Interviewer: The target is a DUF4440 domain-containing protein from Alphaproteobacteria: MDLIERAQAEVINRHDFFVEWFTGRAGEKDMEVSARAFAPDMLMIEPDGKMIRAGEIVGMITAARGKRPADFEIRVELVAARQIGNDIALVTYDEHQVIDGQKTARRSSAVFSADPEAPEGVVWRQLQETWITT

The starting antibody Fv, numbered sequentially along each chain, is: VH: QVQLQQWGAGLLKPSETLSLTCAVYGGSSSFHVVSWIRQPPGKGLEWIGEINTGGITNYNPSLKSRVTMSVDTSKNQFSLKVSSVTAADTAVYFCARLDLDNFAYAVWGKGTTVTVSS VL: QSVLTQPPSASGTPGQRVSISCSGSSSNIRWVNVWWYQQLPGTAPKLLIFNDDKRPSGVPDRFSGSKSGTSASLAISGLRSEDEADYYCAAWDFSLSALVFGTGTKVTVL

Modelled complex:
Amino acid sequence: MDLIERAQAEVINRHDFFVEWFTGRAGEKDMEVSARAFAPDMLMIEPDGKMIRAGEIVGMITAARGKRPADFEIRVELVAARQIGNDIALVTYDEHQVIDGQKTARRSSAVFSADPEAPEGVVWRQLQETWITT
Amino acid sequence: QVQLQQWGAGLLKPSETLSLTCAVYGGSSSFHVVSWIRQPPGKGLEWIGEINTGGITNYNPSLKSRVTMSVDTSKNQFSLKVSSVTAADTAVYFCARLDLDNFAYAVWGKGTTVTVSS
Amino acid sequence: QSVLTQPPSASGTPGQRVSISCSGSSSNIRWVNVWWYQQLPGTAPKLLIFNDDKRPSGVPDRFSGSKSGTSASLAISGLRSEDEADYYCAAWDFSLSALVFGTGTKVTVL
């Protein structure tokens, strides 16, 4: 698989993991594998502009096990992807959530680089999310 | 607009089982995460554990061997049991509900005083 | 060894600024949001600060939170007699897989 295909798979597979984790269906040890998807220097920008570093991202996800109801869903819709130089993939996607019957959507721009030790062979370098108003 | 009411036995003998209940009223969500927190007289707060509406639990490691939490989903009632109590379990016991947007415990019960006699 | 350590007391006169530290580690404060609770005598704790520096509706802006490294701080500016209370920080700890409260600080208004 090429770099763009690995990054697209990582977006999809990681959000599938988040559903299993936040609903409590994933085992506690499954977070060890998922944590390897995030680069040590990863930055995330939430829709309200708050900047979060890789350790905080892993910490927040770890603490959130079982904190969403059983109907919690994430649907990822890939919008665009491109490679920048030899080593960087940029993926734009929409993330649709259902939490206790309430729907939200956000558009995200994410940067990946190759890492053969990561679960899908790429690591998240940066993520920026923006609310899609409905 | 979420409110908590809690109740249970307040006076116990050593080796008995502490049993408390917390009911969740109001709000727009049918899904809840409830924690139990205790405070011995004149001391700080100690988290006992949490349970969600689906019955998923997480207990403080220092108490895990003696703690059981359960939920009656039809009544939104969350129960705490602590077995084999001693005087060290004398405390005010609070339940608190997690805010699902910011993951903070913003809504607390008024507390139930539990005294374990010597 | 407390996981989140606070000074046992702090004091000031009305109008002064008081700061309360909360010392943690890389298994908690470094990587997670910090909450602060105010506890008036005989009452349940009240959420004062969430997510390091945000105030719930109804909490005056003279209460502020901050975080740097493995340490968090609560500041009370314009100290008032009604601020006399116990204050607790709280954070998730990944090593324990548990929510941890700080050791608590009694604020006295002189």
């Amino acid at each position: 698989m090429d770099l763009i295909e690995r990054a697209q798979a990582e977006v999809i597979n990681r959000h599938d993991f988040f559903v299993e984790w936040f609903t409590g269906r994933a085992g506690e040890k499954d977070m060890e594998v998922s944590a390897r998807a995030f680069a040590p220097d990863m930055l995330m920008i939430e829709p309200d502009g708050k900047m979060i570093r890789a350790g905080e991202i892993v910490g927040m996800i770890t603490a959130a096990r079982g904190k969403r109801p059983a109907d919690f869903e994430i649907r990822v819709e890939l919008v665009a992807a491109r490679q920048i130089g030899n080593d960087i993939a940029l993926v734009t996607y929409d993330e649709h959530q259902v939490i206790d019957g309430q729907k939200t959507a956000r558009r995200s721009s994410a940067v990946f680089s190759a890492d053969p030790e990561a679960p899908e062979g790429v690591v998240w370098r940066q993520l920026q999310e923006t609310w899609i108003t409905t | 607009q979420v409110q908590l009411q809690q109740w249970g036995a307040g006076l116990l003998k050593p080796s008995e089982t502490l049993s408390l209940t917390c009911a969740v009223y109001g709000g727009s969500s049918s899904f809840h995460v409830v924690s139990w927190i205790r405070q011995p007289p004149g001391k700080g707060l100690e988290w006992i554990g949490e349970i969600n509406t689906g019955g998923i639990t997480n207990y403080n490691p220092s108490l895990k061997s003696r703690v059981t939490m359960s939920v009656d989903t039809s009544k939104n009632q969350f129960s705490l049991k602590v077995s084999s109590v001693t005087a060290a379990d004398t405390a005010v016991y609070f339940c608190a509900r997690l805010d699902l947007d910011n993951f903070a415990y913003a809504v607390w019960g008024k507390g139930t005083t539990v005294t374990v006699s010597s | 060894q407390s996981v989140l350590t606070q000074p046992p007391s702090a004091s000031g006169t009305p109008g002064q600024r008081v700061s309360i530290s909360c010392s943690g580690s890389s298994s908690n404060i470094r990587w997670v949001n910090v909450w602060w609770y105010q506890q008036l005598p005989g009452t349940a704790p009240k959420l004062l600060i969430f997510n390091d520096d945000k105030r719930p509706s109804g909490v005056p802006d003279r209460f502020s939170g901050s975080k740097s490294g493995t340490s968090a701080s609560l500041a009370i500016s314009g100290l008032r007699s009604e601020d006399e209370a116990d204050y607790y920080c709280a954070a998730w700890d990944f090593s324990l897989s548990a929510l941890v409260f700080g050791t608590g600080t009694k604020v006295t208004v002189l």

Where do they meet?

Designer: The heavy chain covers a target loop, with heavy-chain Phe31 against target Lys67, Arg68 and Pro69. Heavy-chain Glu50 forms a salt bridge with that lysine, and heavy-chain Asn52 hydrogen-bonds to the backbone of target Gly66. The light chain lies along a target helix bearing Gly55, Glu56, Gly59 and Ala63. All structures and binding changes here are computed, not measured.

Interviewer: True or false: heavy-chain L98Y with light-chain W92Y would outperform the starting design.

Designer: True, it is predicted to bind better, and it becomes the template for further edits. The tyrosines keep their predecessors' partners, heavy-chain Tyr98 against target Lys67 and light-chain Tyr92 against target Ala63. Heavy-chain Phe103 leaves that lysine, and light-chain Asn33 loses its hydrogen bond to target Lys50, so the contacts don't explain the gain.

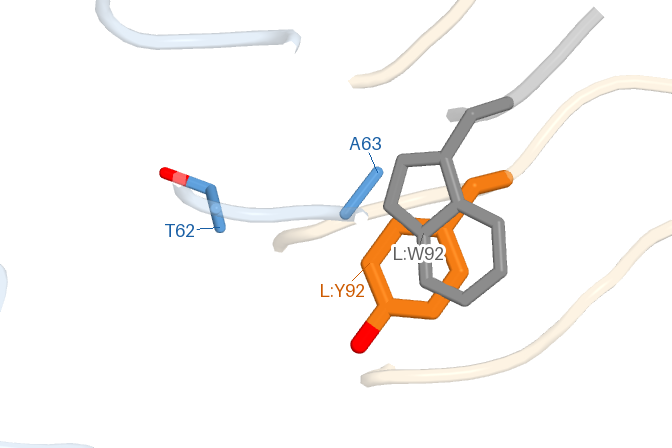
Light-chain W92Y beside target Thr62 and Ala63, with the old side chain gray, the new one orange and target residues blue. Here and below, any dashes link polar atoms that lie close in one sampled model; the description keeps to bonds found in a majority of the models.

Interviewer: Any binding penalty from heavy-chain S30Y with light-chain W31T/Y92L/S97R?

Designer: Yes, a large predicted penalty, and the mutant cannot be placed reliably. In the template, heavy-chain Ser30 hydrogen-bonds to target Asp100, while light-chain Trp31 and Tyr92 rest on target Gly55 and Ala63. Disturbing both patches may be too much, but no edit is isolated.

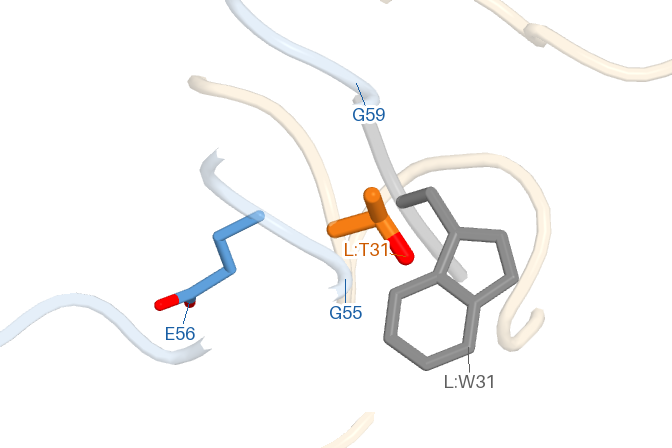
Light-chain W31T beside target Gly55, Glu56 and Gly59.

Interviewer: How does heavy-chain F31M with light-chain S97N affect the bound state?

Designer: It is strongly destabilised in the prediction, with no dependable pose. Light-chain Ser97 only grazes target Glu28, whereas heavy-chain Phe31 spans target Lys67 to Pro69. I suspect flexible methionine replaces that flat ring poorly.

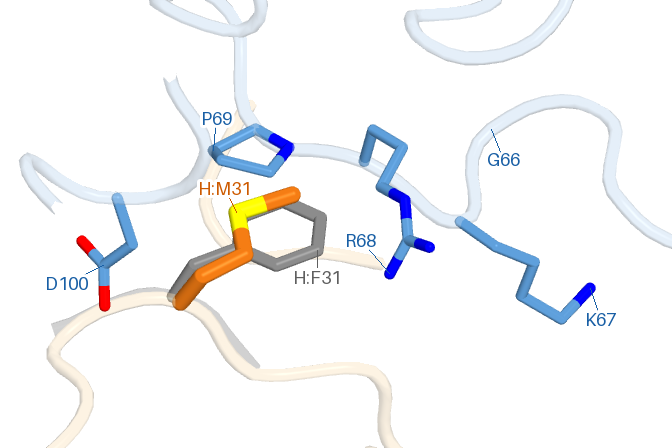
Heavy-chain F31M, laid onto the template's pose, near target Lys67, Arg68 and Pro69.

Interviewer: Is binding better after heavy-chain F31M/N52S, or not?

Designer: Not. It's predicted to be far worse, and the placement is uncertain. The ring goes again, and serine may be too short for the hydrogen bond heavy-chain Asn52 makes to target Gly66. Either loss could matter.

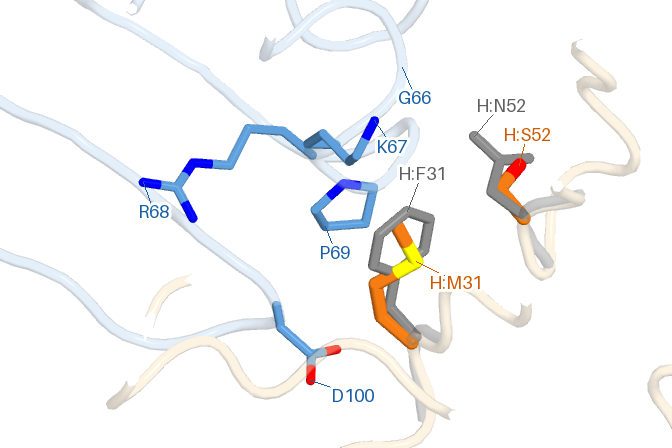
Heavy-chain F31M/N52S, laid onto the template's pose, near target Gly66 through Pro69.

Interviewer: True or false: heavy-chain Y98R with light-chain V32I would outperform the template.

Designer: False, it is expected to underperform badly, and no convincing pose emerges. Heavy-chain Tyr98 lies against target Lys67, so arginine there could bring like charges together. Light-chain Val32 sits on target Gly59, where isoleucine might crowd the helix.

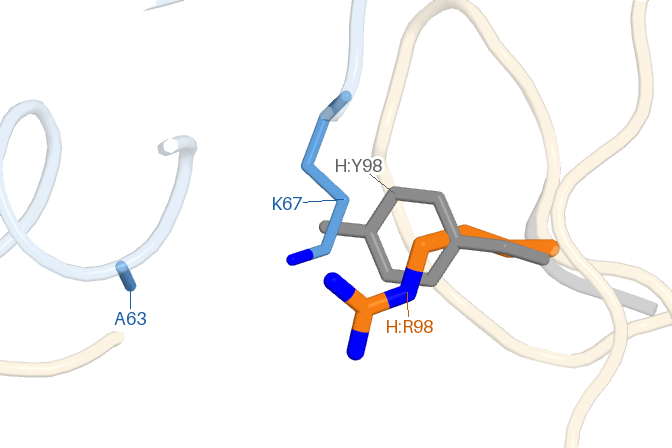
Heavy-chain Y98R beside target Ala63 and Lys67.

Interviewer: Any penalty from heavy-chain S30P/V33W with light-chain Y92Q/F94M?

Designer: Yes, a steep computed one, with the new contacts unresolved. Proline removes the heavy-chain serine that bonds to target Asp100, and tryptophan may overfill valine's place beside target Lys67. The light chain also gives up the rings touching target Ala63 and Thr62, so the blame can't be apportioned.

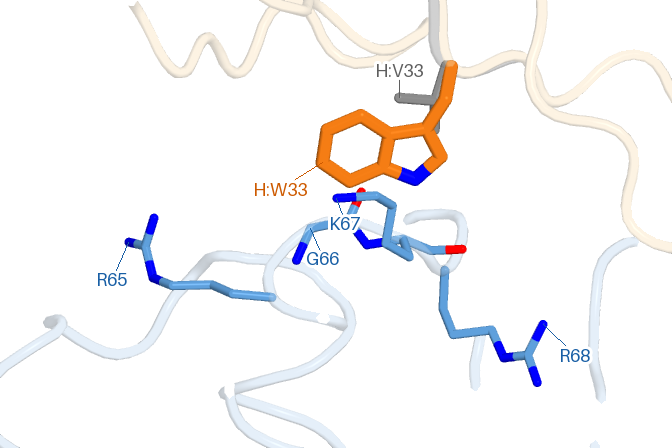
Heavy-chain V33W, laid onto the template's pose, near target Arg65 through Arg68.

Interviewer: How would you characterise the bound state after heavy-chain S29R with light-chain Y92F?

Designer: Essentially unaltered in predicted stability, so the template stays. Heavy-chain Arg29 trades serine's hydrogen bond to target Asp100 for glancing contact with target Ile99, Asp100 and Gln102. Light-chain Phe92 still covers target Ala63, suggesting the tyrosine hydroxyl is dispensable.

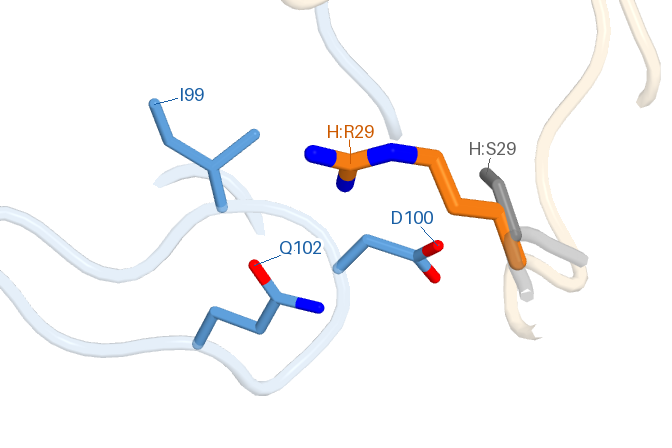
Heavy-chain S29R beside target Ile99, Asp100 and Gln102.

Interviewer: Is binding better after heavy-chain L100W with light-chain V32Q/Y92M/S97K?

Designer: No, it's modelled as much worse, without a trustworthy pose. Heavy-chain Leu100 only brushes target Lys67 and Arg68, but that needn't mean tryptophan fits. Replacing light-chain Val32 and Tyr92 with flexible side chains may also loosen the packing at target Gly59 and Ala63.

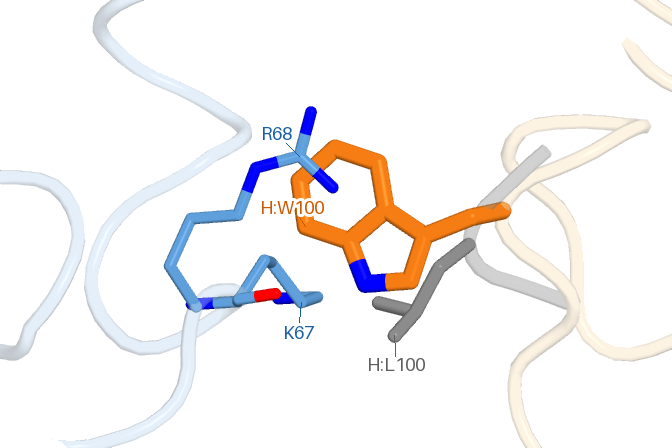
Heavy-chain L100W, laid onto the template's pose, near target Lys67 and Arg68.

Interviewer: True or false: heavy-chain I56D with light-chain W31T would beat the template.

Designer: False, predicted binding falls sharply and the pose is unsettled. Heavy-chain Ile56 skims target Thr23 and Gly24, which offer aspartate no opposite charge. Light-chain Thr31 may cover target Gly55 less well than tryptophan, although neither mutant carrying it tests it alone.

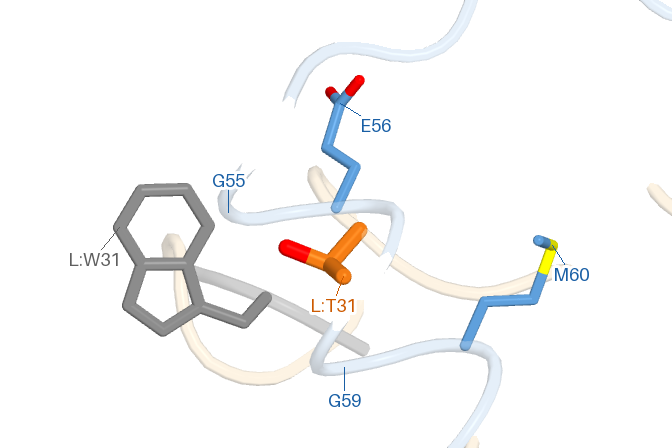
Light-chain W31T beside target Gly55, Glu56, Gly59 and Met60.

Interviewer: Any binding penalty from light-chain W31E/S97K?

Designer: None; it's a predicted bonus, and both edits join the template. Light-chain Glu31 keeps tryptophan's contact with target Gly55 and adds a hydrogen bond to the backbone of target Glu56. Light-chain Lys97 forms a salt bridge with target Glu28, which serine hardly reaches. Elsewhere, heavy-chain Thr57 and Asn58 gain hydrogen bonds to target Arg65, while light-chain Phe94 eases off target Thr62. The new polar contacts plausibly share the credit.

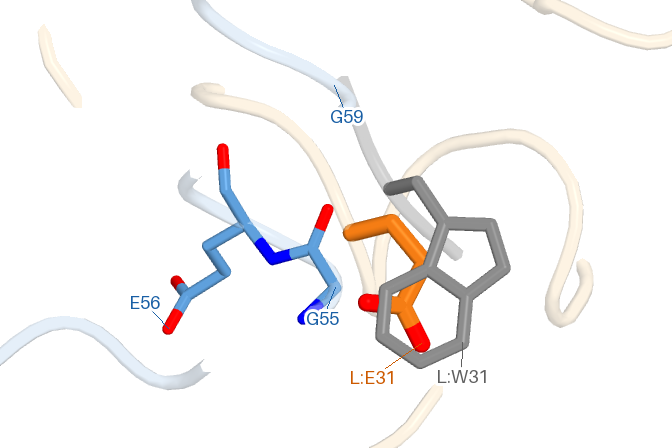
Light-chain W31E beside target Gly55, Glu56 and Gly59.

Interviewer: What does heavy-chain N58L with light-chain E31W do to the bound state?

Designer: The prediction has it destabilised. Leucine cannot make heavy-chain Asn58's hydrogen bonds to target Arg65. Light-chain Trp31 still touches target Gly55, but bonds backbone to backbone with target Gly59 and drops the bond to Glu56. Some packing improves elsewhere, yet this template's links from light-chain Asn33 to target Lys50, and from light-chain Lys67 to target Glu56, are lost.

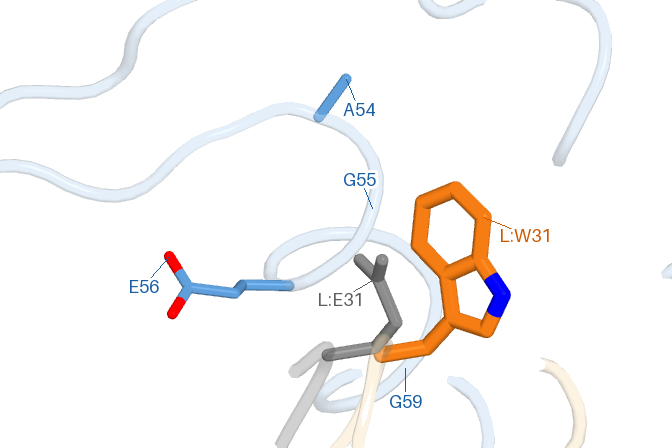
Light-chain E31W beside target Ala54, Gly55, Glu56 and Gly59.

Interviewer: Is binding better after heavy-chain F31V/N52L/T57E with light-chain Y92F, or not?

Designer: Not. It's computed to be far worse, and the antibody sits differently. Heavy-chain Val31 meets target Met31 and Glu32, heavy-chain Leu52 meets target Val58, and light-chain Phe92 moves to target Arg53. The heavy-chain edits all replace residues holding the target's Arg65 to Pro69 loop, which may explain the shift.

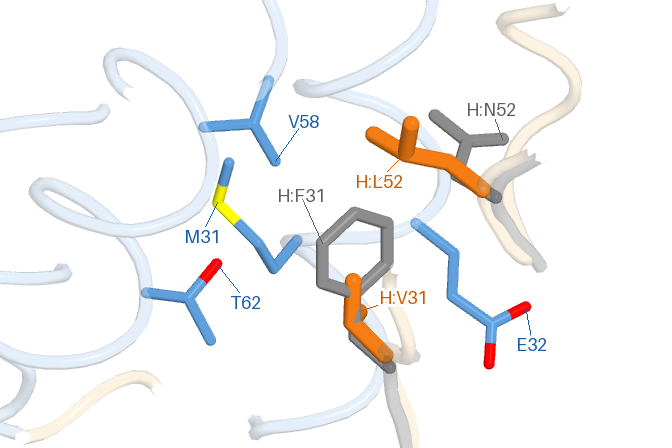
Heavy-chain F31V/N52L, with the old binder laid onto the new pose, near target Met31, Glu32, Val58 and Thr62.

Interviewer: True or false: heavy-chain F31Y/I56L/N102L with light-chain E31L would outperform the template.

Designer: False, it is predicted to fall far short, with no reliable placement. Heavy-chain Asn102 has no stable contact to lose. The hydroxyl of heavy-chain Tyr31 might fit the target loop poorly, or light-chain Leu31 might forfeit glutamate's hydrogen bond to target Glu56.

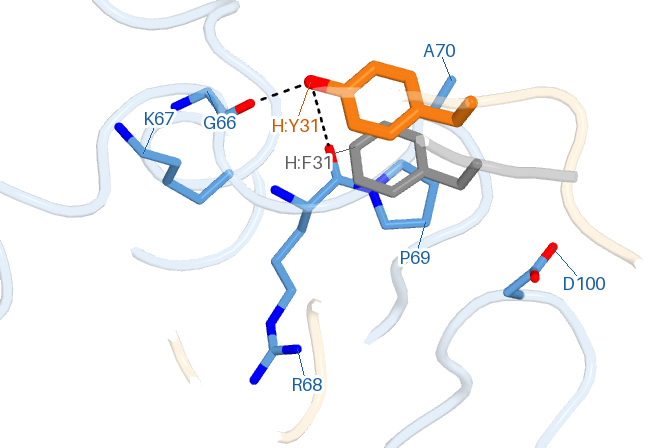
Heavy-chain F31Y beside target Lys67, Arg68, Pro69 and Asp100.

Interviewer: Any penalty from light-chain E31F/V32N?

Designer: Yes, a predicted penalty. Light-chain Phe31 keeps the packing at target Gly55 but loses the hydrogen bond to Glu56, and light-chain Asn32 merely skims target Gly59, where valine sits snugly. Light-chain Asn33 and Lys67 again lose their partners. Covering target Gly55 seems to be only part of glutamate's job.

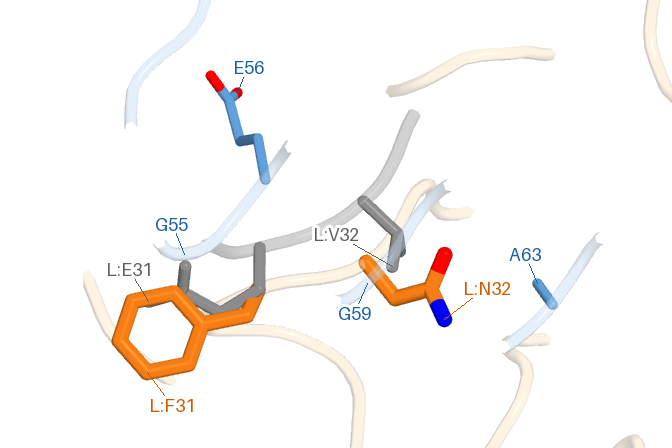
Light-chain E31F/V32N beside target Gly55, Glu56, Gly59 and Ala63.

Interviewer: How does the bound state respond to heavy-chain F31I with light-chain Y92F?

Designer: It is modelled as greatly destabilised, leaving no credible pose. Light-chain Y92F appears in the earlier neutral mutant, so suspicion falls on heavy-chain F31I. Isoleucine is hydrophobic too, but its branched shape probably cannot lie across target Lys67, Arg68 and Pro69 as phenylalanine does.

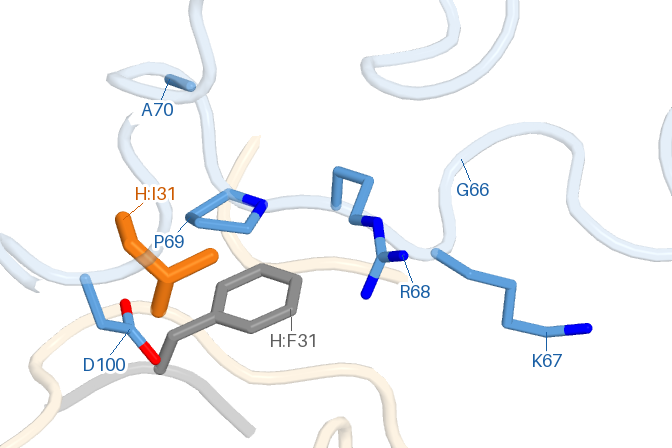
Heavy-chain F31I beside target Lys67, Arg68, Pro69 and Asp100.

Interviewer: Is binding better after heavy-chain N58L with light-chain R30G?

Designer: No, it's expected to be far worse, and the arrangement is unclear. Heavy-chain Asn58, which hydrogen-bonds to target Arg65, is removed again. Light-chain Arg30 scarcely meets target Glu56, but glycine could make its loop floppier and unsettle the neighbouring contacts.

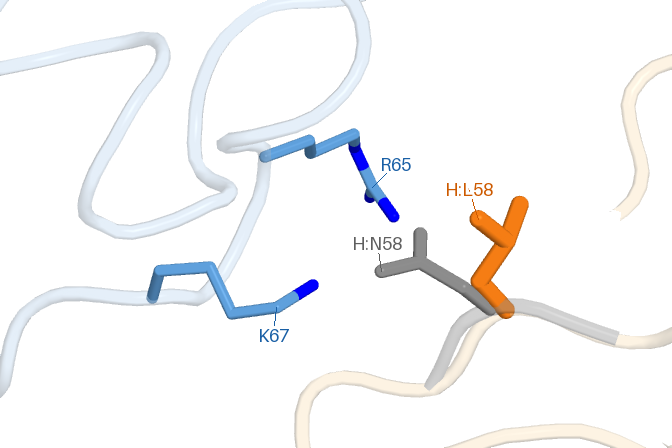
Heavy-chain N58L, laid onto the template's pose, near target Arg65 and Lys67.

Interviewer: True or false: heavy-chain I56L/D101R with light-chain R30E/F94L would outperform the template.

Designer: True, by a wide predicted margin, and this mutant becomes the template. Light-chain Glu30 makes a backbone hydrogen bond to target Arg53, and light-chain Glu31 gains a salt bridge with it. Swapping a positive charge for a negative one plausibly makes this loop more welcoming to that arginine. Light-chain Leu94 settles against target Gly59 and Thr62, which phenylalanine only brushes.

Heavy-chain Leu56 loosens its contact with target Gly24, and heavy-chain Arg101 just reaches target Gln102. The heavy-chain hydrogen bonds to target Arg65 disappear, so they seem dispensable. The contacts point toward the light chain, but no edit is isolated.

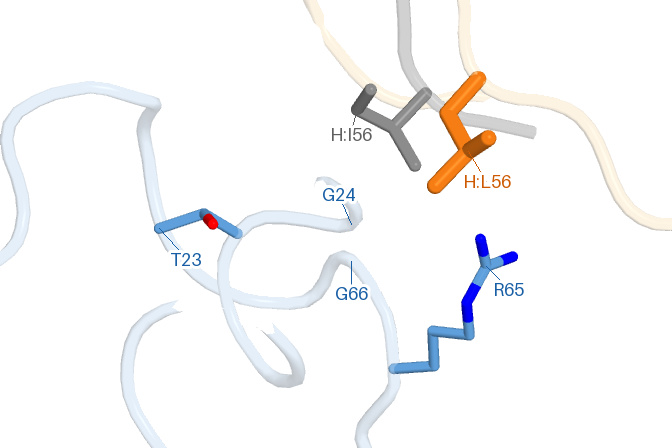
Heavy-chain I56L beside target Thr23, Gly24, Arg65 and Gly66.

Interviewer: Which design is best overall?

Designer: That one, which is predicted to bind far better than the start and has a confidently modelled interface. It carries heavy-chain I56L/L98Y/D101R and light-chain R30E/W31E/W92Y/F94L/S97K: VH: QVQLQQWGAGLLKPSETLSLTCAVYGGSSSFHVVSWIRQPPGKGLEWIGEINTGGLTNYNPSLKSRVTMSVDTSKNQFSLKVSSVTAADTAVYFCARYDLRNFAYAVWGKGTTVTVSS VL: QSVLTQPPSASGTPGQRVSISCSGSSSNIEEVNVWWYQQLPGTAPKLLIFNDDKRPSGVPDRFSGSKSGTSASLAISGLRSEDEADYYCAAYDLSLKALVFGTGTKVTVL

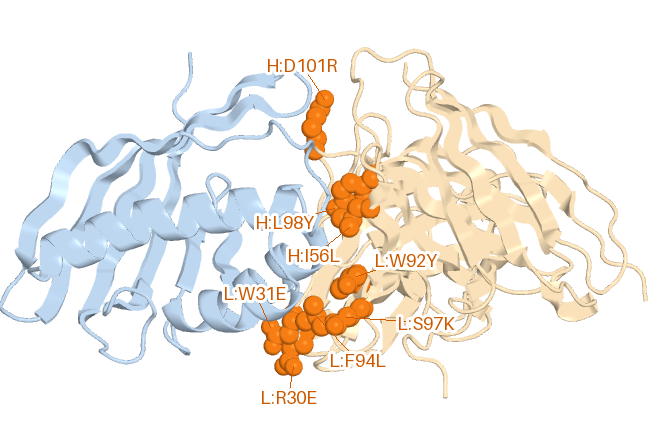
The whole final complex, target pale blue and binder pale orange, with side chains that differ from the start as orange spheres.

Interviewer: So what does this target want from a binder?

Designer: At the target's Gly66 to Pro69 loop, the predictions favor phenylalanine at heavy-chain 31. Every mutant replacing it fares far worse, though each has other edits too. Around it, the best design keeps heavy-chain Val33 and Tyr98 against target Lys67, heavy-chain Glu50 pairing with that charge, and heavy-chain Asn52 bonding to the loop's backbone.

Along the target helix, they favor compact hydrophobic side chains at light-chain 32 and 94, and tyrosine or perhaps phenylalanine at light-chain 92. At the edges they favor complementary charges: glutamates at light-chain 30 and 31 near target Arg53, and lysine at light-chain 97 facing target Glu28.

More tentatively, they argue against positive charge at heavy-chain 98, great bulk at heavy-chain 33 or 100, and giving up light-chain Glu31 for a side chain that only packs.